The target is the transcriptional repressor TraM from Agrobacterium fabrum: MESEDATLTKKVELRPLVGLTRGLHPADLEKLTIDAIRAHRRLVEKADELFQALPESYKSGKEVGGPQHLCYIEASIEMHAQMSAVSTLISILGYIPNATVN

The starting binder is an antibody Fv: VH: QVQLQQSGPRLVRPSQTLSLTCAISGDKDKSPFIAWSWIRQSPSRGLEWLGRTYFEGSWQNDYAVSVKSRITVNPDTSRNQFTLQLNSVTPEDTALYYCARTREVDWLITKGFDYWGQGTLVTVSS VL: QSALTQPASVSGSPGQSITISCTGTSSDVAKYMLISWYQQHPDKAPKVLLYEDSKRASGVSSRFSGSKSGNTASLTISGLQAEDQADYHCSSLTRDGVWVFGGGTKLTVL

Co-folded model of the target and the binder:
């Protein structure tokens, strides 16, 4: 029974991913996981770029809201959601695959 | 390019608060993935990460379990600094304290601590 | 006990290659660790050498390389030089968002 540290990472598990990957050949599961990691890296770059484009007052938290800020927030939400999926896939796979992209 | 300059007292009495400051200079990356950490080093425990602060929507803090009840890390954006406060110190808190920067998105994407302060040896004794 | 275990010391002669190990001590750390490596000379702050097991930090000599097999990451220093004499630390960011460090390895160049 996993305790406190596992609870923080496991409570965001995506149960459909367990079902969708059931029965896959290990090589196919690894490919899915590598592709998910690469997608996560691209989302990180997008969120970073959108944050860097914000006016300084938004970077410091003095101002909030409006279309440009929401665009960054949406990219950040997408990045965090993808990381949850990646974390679940790595848990199903049982190891971090070599996802060297560059 | 980025320099971290530490300051603060070198001697603190038991039960008092240890306070250190880390001044940031040079080209600063305001990415939400830059985190500012405190790390200490002692002969008996080696390097020990204490906590971090970073900006994502608002300033966020994460602390090591071992010190979580006693530690505060505060950003001071107007002075380009961040501080460590460690309350209720004992002789076991005697260590060489470092501030450090890392780019850490999550446990899968991190570049480690690429910039370090010069270190401040803090002695806790009567 | 540290979540990452390193040998206390290693030694080598100039021109040789040496390897320093870093082993995860629990199942979760061992399975999901990505290791960074630091060099620390006496009275100096650590300096990052490698991150994500094998990626070299900017300005770091190609004599420093990293690998990982099973539960153990390795730092290899080829063409050992006198200035490589230092302490070496491994570190990982855990899935809980906590940084952990190995106990450190003192490298002596004989």
């Amino acid at each position: 029974m996993e305790s406190e540290d596992a609870t923080l990472t496991k409570k965001v598990e995506l149960r459909p991913l367990v079902g969708l990957t059931r029965g896959l050949h290990p090589a196919d599961l690894e490919k899915l996981t590598i592709d998910a990691i690469r997608a996560h890296r691209r989302l990180v770059e997008k969120a970073d770029e959108l944050f860097q484009a914000l006016p300084e007052s938004y970077k410091s938290g003095k101002e909030v809201g409006g279309p440009q800020h929401l665009c960054y927030i949406e990219a950040s939400i997408e990045m965090h959601a993808q990381m949850s999926a990646v974390s679940t896939l790595i848990s199903i796979l049982g190891y971090i695959p070599n996802a060297t992209v560059n | 390019q980025v320099q971290l300059q530490q300051s603060g007292p070198r001697l603190v009495r038991p039960s008092q608060t240890l306070s250190l400051t880390c001044a940031i200079s040079g080209d600063k990356d305001k990415s939400p993935f830059i985190a500012w950490s405190w790390i200490r080093q002692s002969p008996s425990r080696g390097l020990e990460w204490l906590g971090r602060t970073y900006f994502e929507g608002s300033w966020q803090n994460d602390y090591a379990v071992s010190v979580k009840s006693r530690i505060t890390v505060n950003p001071d954006t107007s002075r380009n600094q961040f501080t460590l406060q460690l309350n209720s110190v004992t002789p076991e808190d005697t260590a060489l304290y470092y501030c450090a920067r890392t780019r850490e998105v999550d446990w899968l994407i991190t570049k480690g601590f690429d910039y370090w302060g010069q270190g401040t040896l803090v002695t806790v004794s009567s | 006990q540290s979540a990452l275990t390193q040998p206390a010391s290693v030694s080598g002669s100039p021109g040789q290659s040496i390897t320093i190990s870093c082993t995860g001590t629990s199942s979760d750390v061992a399975k999901y660790m990505l290791i960074s490596w630091y060099q620390q000379h006496p009275d100096k702050a650590p300096k990052v050498l490698l991150y994500e097991d094998s990626k070299r930090a900017s300005g770091v000599s190609s004599r420093f390389s990293g690998s990982k097999s099973g539960n153990t990451a390795s730092l290899t220093i080829s063409g050992l030089q006198a200035e490589d004499q230092a302490d070496y630390h491994c570190s990982s960011l855990t899935r809980d968002g906590v940084w952990v460090f190995g106990g450190g390895t003192k490298l002596t160049v004989l």

Heavy-chain residues carry the prefix H: and light-chain residues L:, while unprefixed residues belong to TraM. Numbering runs sequentially along each chain rather than following an antibody scheme. All structures and binding outcomes here are computed, not measured.

The site is mostly helical. CDR-H3 covers a hydrophobic patch formed by M83, I90 and the loop residue I96, with the light chain at its edge. It also reaches H40, R41, V44 and D48, sharing the last two with CDR-H1. CDR-H2 meets K59, S60 and H80. Each trial edits the current lead, initially the starting design, and is compared with it.

## Trial 1: L:R95

L:R95→S, in CDR-L3, is expected to make a much weaker binder. The arginine hydrogen-bonds to S91, whereas serine holds no lasting contact, probably because it is too short. H:L108 also loses its packing against I90. The arginine stays.

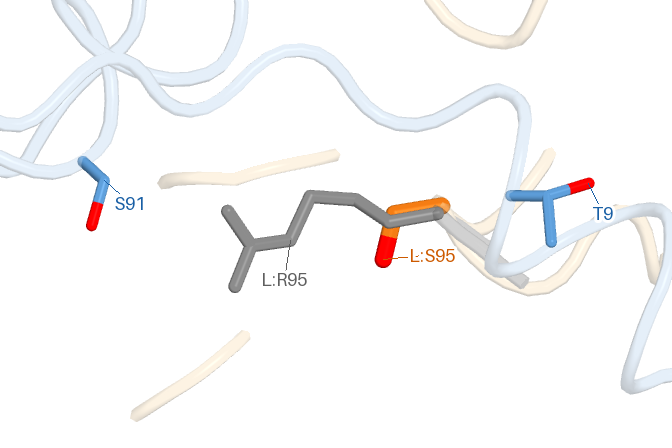
L:R95→S near T9 and S91, with the old side chain gray, the new one orange and target residues blue. Here and below, any dashes link polar atoms that lie close in one sampled model; the description keeps to bonds found in a majority of the models.

## Trial 2: H:I109

H:I109→W, in CDR-H3, comes out about level in the prediction and is not kept. Packing moves from R41 to V44, and L:E52 gains a salt bridge to R41, but H:W107 loses S87. The larger side chain seems to redistribute contacts without a net benefit.

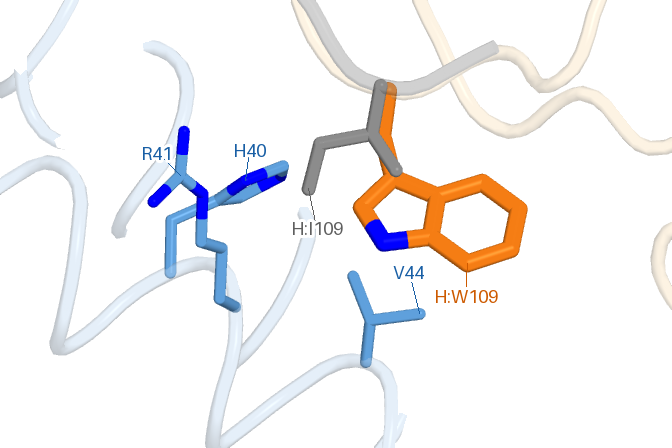
H:I109→W beside H40, R41 and V44.

## Trial 3: H:S31, H:F33, H:L108

H:S31→K and H:F33→Y in CDR-H1, with H:L108→W in CDR-H3, come out behind in the prediction. Position H:31 stays marginal. The tyrosine gains hydrogen bonds to S76 and H80 but leaves V44 and D48. The tryptophan keeps M83 while trading I90 and I96 for I37, R41 and V86, and its neighbour H:W107 loses S87 and I96. Extra bulk may disturb the fit on the hydrophobic patch, though no edit is tested alone.

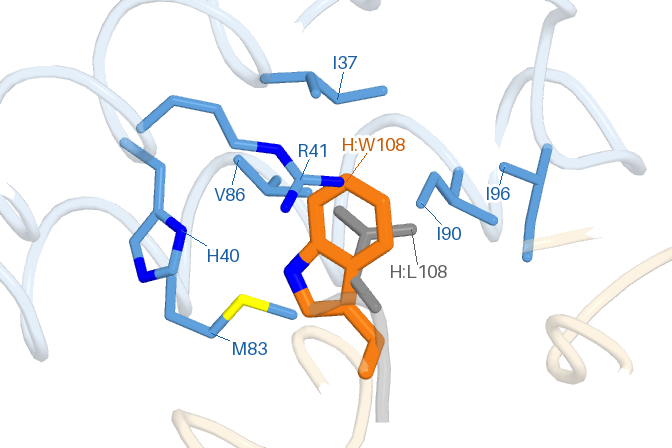
H:L108→W among I37, R41, M83, V86, I90 and I96.

## Trial 4: H:F55, H:D106, H:W107

With H:F55→Y in CDR-H2 and H:D106→M and H:W107→Y in CDR-H3, the design is expected to be a weaker binder. H:Y55 trades S60 for F51 and a hydrogen bond to the G61 backbone. Methionine keeps M83 but drops the aspartate's hydrogen bond to H40, and the smaller ring at H:107 no longer reaches S87. Any of these losses could contribute. The starting design remains the current lead.

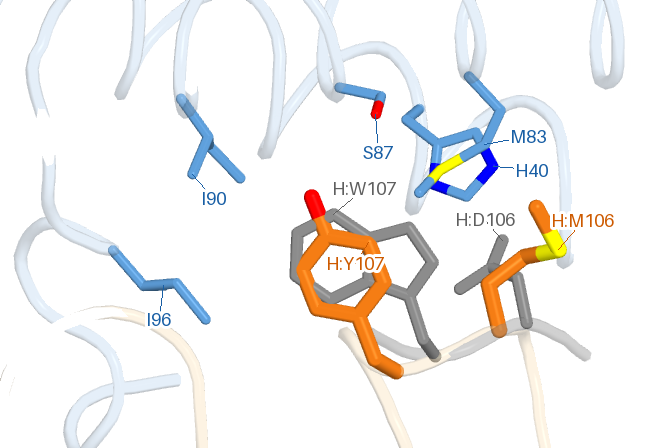
H:W107→Y and H:D106→M with H40, M83, S87, I90 and I96.

## Trial 5: H:T102, H:E104, H:L108

The CDR-H3 edits H:T102→S, H:E104→T and H:L108→I come out ahead in the prediction, and all three enter the current lead. Neither H:102 nor H:104 has a persistent target contact before or after, and isoleucine covers M83, I90 and I96 as leucine does. The gains appear elsewhere: H:I109 meets H40, and L:E52 pairs with R41. This suggests an indirect effect on how the loop sits.

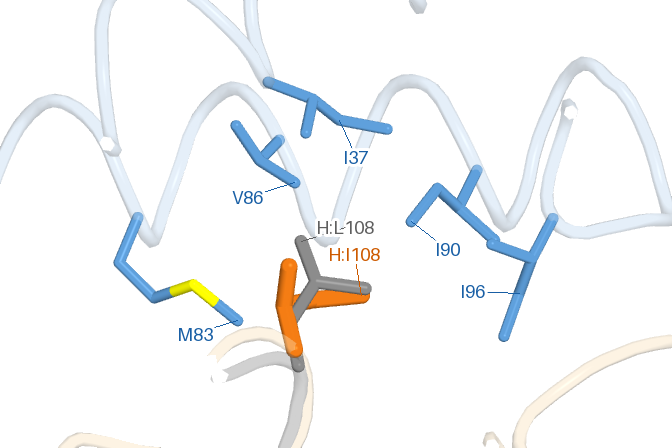
H:L108→I among I37, M83, V86, I90 and I96.

## Trial 6: L:K55

L:K55→Q, in CDR-L2, is expected to give a slightly stronger binder and is carried forward. The lysine sits near R41, positive against positive, while the neutral glutamine only brushes T100. Relief of that repulsion plausibly explains the small gain, even though the salt bridge from L:E52 to R41 disappears.

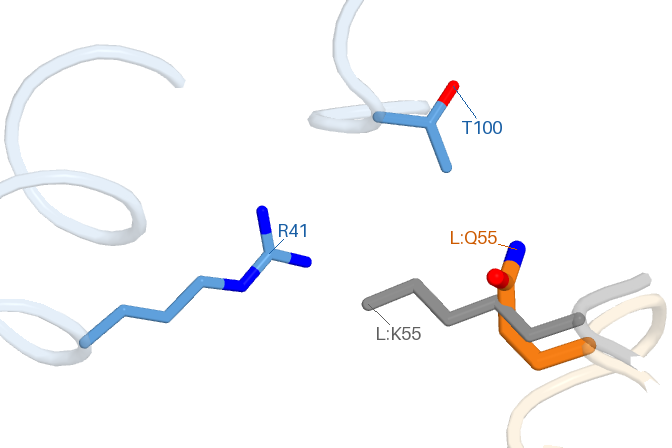
L:K55→Q with R41 and T100.

## Trial 7: L:Y32

L:Y32→H, in CDR-L1, leaves the prediction essentially unchanged and is set aside. Tyrosine rests against I90, whereas histidine only grazes I96. New hydrogen bonds from L:R95 to S87 may offset the lost packing.

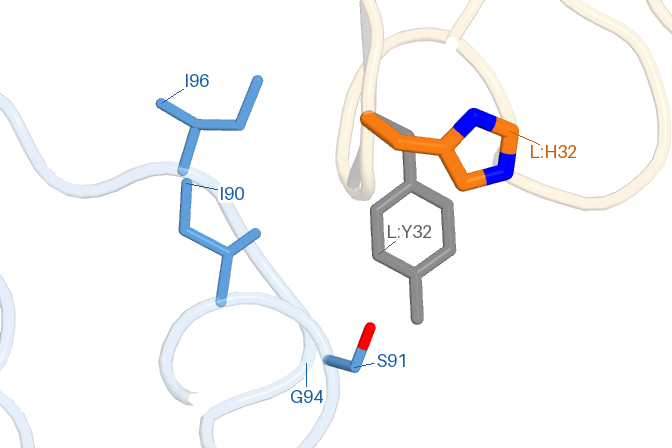
L:Y32→H near I90, S91, G94 and I96.

## Trial 8: H:I108

The reversal H:I108→L comes out about even in the prediction, so isoleucine stays. Leucine keeps I90 and I96 and touches I37 in place of M83. Either isomer seems to suit this patch, which hints that the gain in trial 5 owes more to the edits at H:102 or H:104.

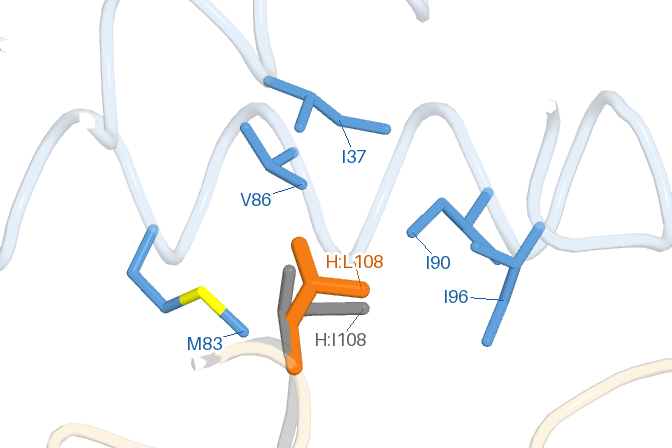
H:I108→L among I37, M83, V86, I90 and I96.

## Trial 9: H:I109

H:I109→F makes no clear difference to predicted binding and is not adopted. The ring keeps R41 and V44 but loses H40. Meanwhile H:I108 trades I90 and I96 for I37 and R41, and H:R103 loses its salt bridge to D48. As with tryptophan, an aromatic here rearranges contacts to no evident advantage.

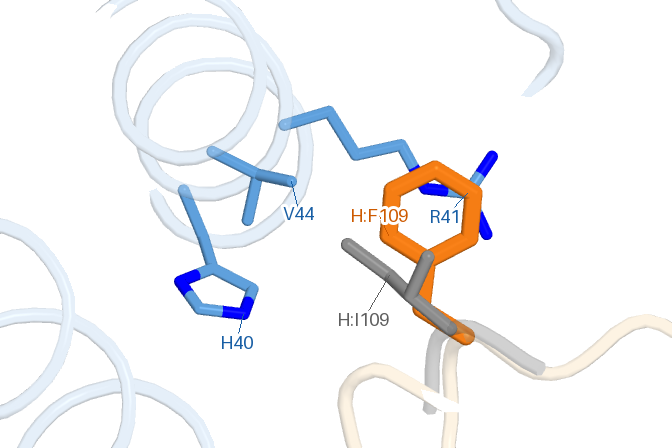
H:I109→F beside H40, R41 and V44.

## Trial 10: H:E56, H:W107, L:K31

H:E56→K in CDR-H2, H:W107→I in CDR-H3 and L:K31→Y in CDR-L1 come out far behind in the prediction. Lysine loses the hydrogen bond to H80. Where tryptophan spans M83, S87, I90 and I96, isoleucine makes only glancing contacts. L:Y31 keeps a backbone hydrogen bond to I96 but leaves G94. The whole binder shifts, and H:F33 comes off V44 and D48. Losing the broad tryptophan ring is a likely cause, but the other edits may share the blame.

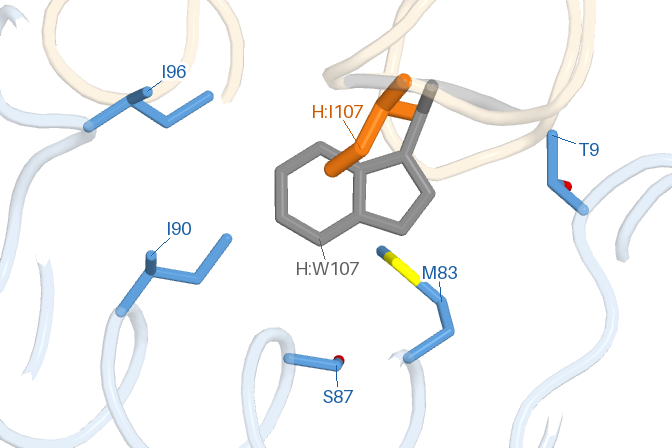
H:W107→I with T9, M83, S87, I90 and I96.

## Trial 11: L:K31

After L:K31→Q, the design is expected to bind about as well as the current lead, which stands. Both residues lie against G94, and glutamine exchanges the backbone hydrogen bond with I96 for a hydrogen bond to the G94 backbone. The positive charge appears dispensable here.

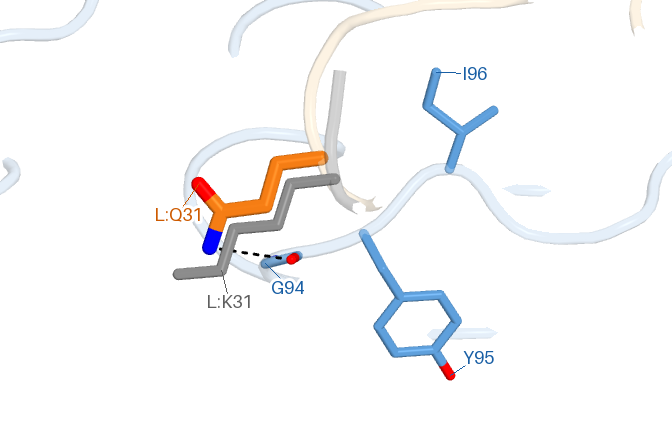
L:K31→Q beside G94, Y95 and I96.

## Trial 12: H:K30, H:F55, L:K31

H:K30→R in CDR-H1, together with H:F55→L and L:K31→R, roughly ties in the prediction, and none is kept. H:R30 replaces a backbone hydrogen bond to Q52 with a salt bridge to the target's E56 and packing against K59. L:R31 adds Y95. Leucine, however, gives up most of the phenylalanine's contact with K59 and S60, so gains and losses may cancel.

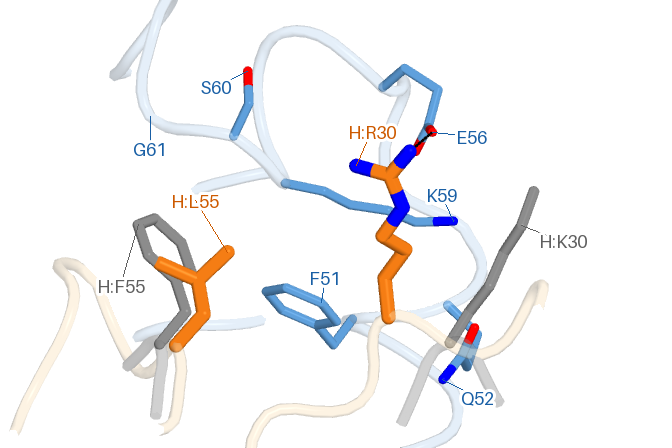
H:K30→R and H:F55→L near Q52, E56, K59 and S60.

## Trial 13: H:K30, H:S31, L:Q55

H:K30→Y, H:S31→H and L:Q55→Y are expected to yield a weaker binder. H:Y30 leaves Q52 for S60. The histidine lies against D48, F51 and Q52 and hydrogen-bonds to D48, where serine hardly makes contact. L:Y55 settles on T100 and hydrogen-bonds to R41 and the V101 backbone. These richer contacts do not explain the setback, a reminder that an interface can look fuller and still fare worse.

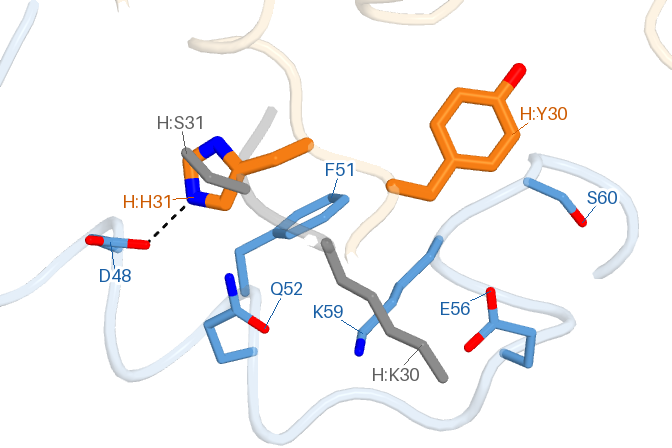
H:K30→Y and H:S31→H with D48, F51, Q52 and S60, the old binder overlaid on the new pose.

## Trial 14: H:K30, H:D106, L:A30

H:K30→I, H:D106→R and the CDR-L1 edit L:A30→M come out about level in the prediction and are dropped. Isoleucine loses the backbone hydrogen bond to Q52, and methionine loses the alanine's faint contact with Y95. Arginine leaves H40 and M83 to lie against M79 and hydrogen-bond to H80, perhaps substituting one polar anchor for another.

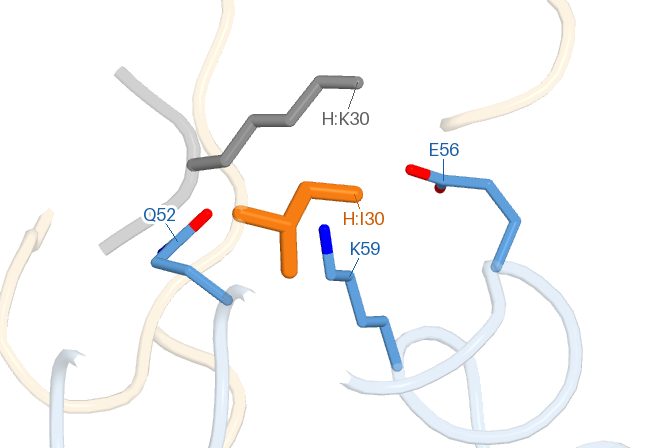
H:K30→I near Q52, E56 and K59.

## Trial 15: H:F33, H:E56, H:I109

Combining H:F33→K, H:E56→I and H:I109→Y is expected to produce a far weaker binder. Lysine forms salt bridges to E45 and D48 but abandons M79, and H:R103 loses its own bridge to D48. Isoleucine gives up H80 for a backbone hydrogen bond to Y72, while tyrosine trades H40 for a hydrogen bond to E45. Burying a charge means stripping away its water, so the new salt bridges may not repay the lost ring. The missing H80 bond could matter too.

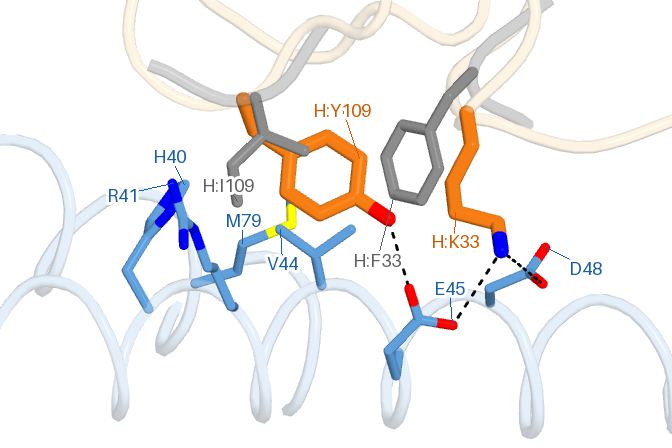
H:F33→K and H:I109→Y with H40, R41, V44, E45, D48 and M79.

## Trial 16: H:F33, H:R103, L:K31

H:F33→W, the CDR-H3 edit H:R103→H and L:K31→M leave predicted binding about the same, and the current lead holds. Tryptophan keeps M79 but not V44 or D48, and histidine loses the salt bridge to D48. Methionine keeps G94 without the backbone bond to I96. The contacts do not reveal why these losses cost so little.

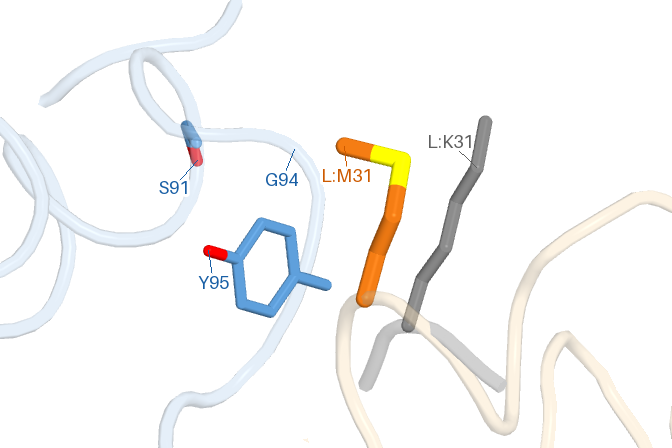
L:K31→M near S91, G94 and Y95.

## Trial 17: H:E56, H:D106, H:I109

H:E56→Y, H:D106→N and H:I109→T come out slightly ahead in the prediction and join the current lead. Tyrosine preserves the hydrogen bond to H80 and adds packing against it. Asparagine holds H40 and M83 as aspartate does, and the smaller threonine retains only V44. Around them, H:R103 gains a salt bridge to E45, and R41 engages both L:E52 and the H:I108 backbone. Shedding two negative charges near an acidic surface may help, but the credit belongs to the set.

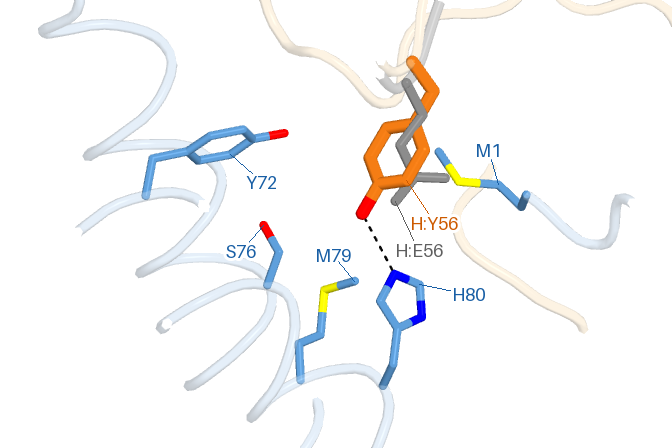
H:E56→Y beside Y72, S76, M79 and H80.

## Trial 18: H:F55, H:N106, L:K31

With H:F55→P, H:N106→D and L:K31→R, the design comes out behind in the prediction. Proline loses S60 and scarcely reaches F51. Aspartate keeps the asparagine's contacts, and arginine engages G94 more closely than lysine does. Elsewhere, H:K30 loses a salt bridge to the target's E56, H:W107 loses S87 and H:I108 loses I90. Proline's constrained backbone may distort CDR-H2, though the restored negative charge could also contribute.

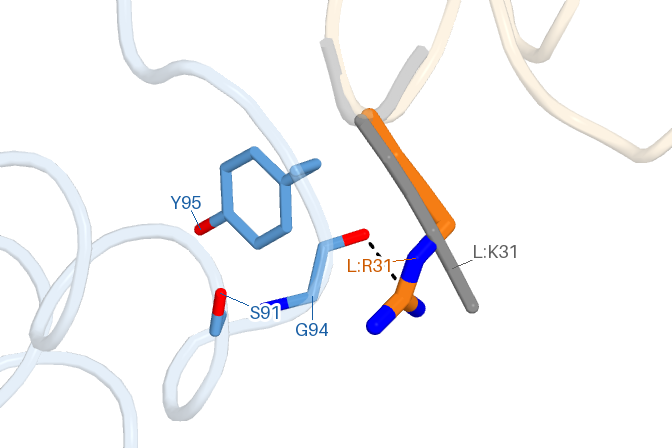
L:K31→R near S91, G94 and Y95.

## The resulting design

The best design overall comes from trial 17: VH: QVQLQQSGPRLVRPSQTLSLTCAISGDKDKSPFIAWSWIRQSPSRGLEWLGRTYFYGSWQNDYAVSVKSRITVNPDTSRNQFTLQLNSVTPEDTALYYCARSRTVNWITTKGFDYWGQGTLVTVSS VL: QSALTQPASVSGSPGQSITISCTGTSSDVAKYMLISWYQQHPDKAPKVLLYEDSQRASGVSSRFSGSKSGNTASLTISGLQAEDQADYHCSSLTRDGVWVFGGGTKLTVL

It carries H:E56→Y, H:T102→S, H:E104→T, H:D106→N, H:L108→I, H:I109→T and L:K55→Q. It is expected to be a much stronger binder than the starting design, and its interface is modelled with confidence.

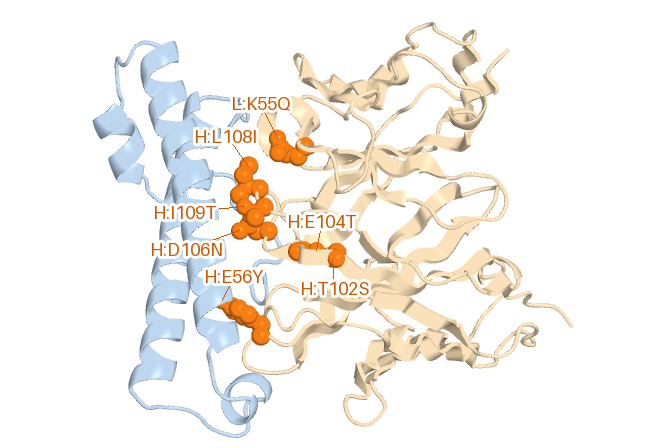
The final complex, with TraM pale blue, the binder pale orange and side chains that differ from the start as orange spheres.

## What TraM wants from a binder

The predictions favor hydrophobic cover for M83, I90 and I96, supplied by tryptophan at H:107 and isoleucine or leucine at H:108. They also favor an aromatic at H:33 against M79, a hydrogen-bond partner for H80 at H:56, and a polar residue at H:106 that can reach a target histidine. Most of these preferences are inferred from combined edits. Single edits give clearer support for keeping the long arginine at L:95, within reach of S91, and modest support for neutral glutamine at L:55, where lysine faces R41.

Position L:31 appears tolerant, and aromatic bulk at H:109 brings no predicted benefit. The changes to avoid are those seen in designs expected to bind more weakly: shortening L:R95, shrinking H:W107, crowding H:108 with tryptophan, putting lysine at H:33 or proline at H:55, and giving up the hydrogen bond to H80.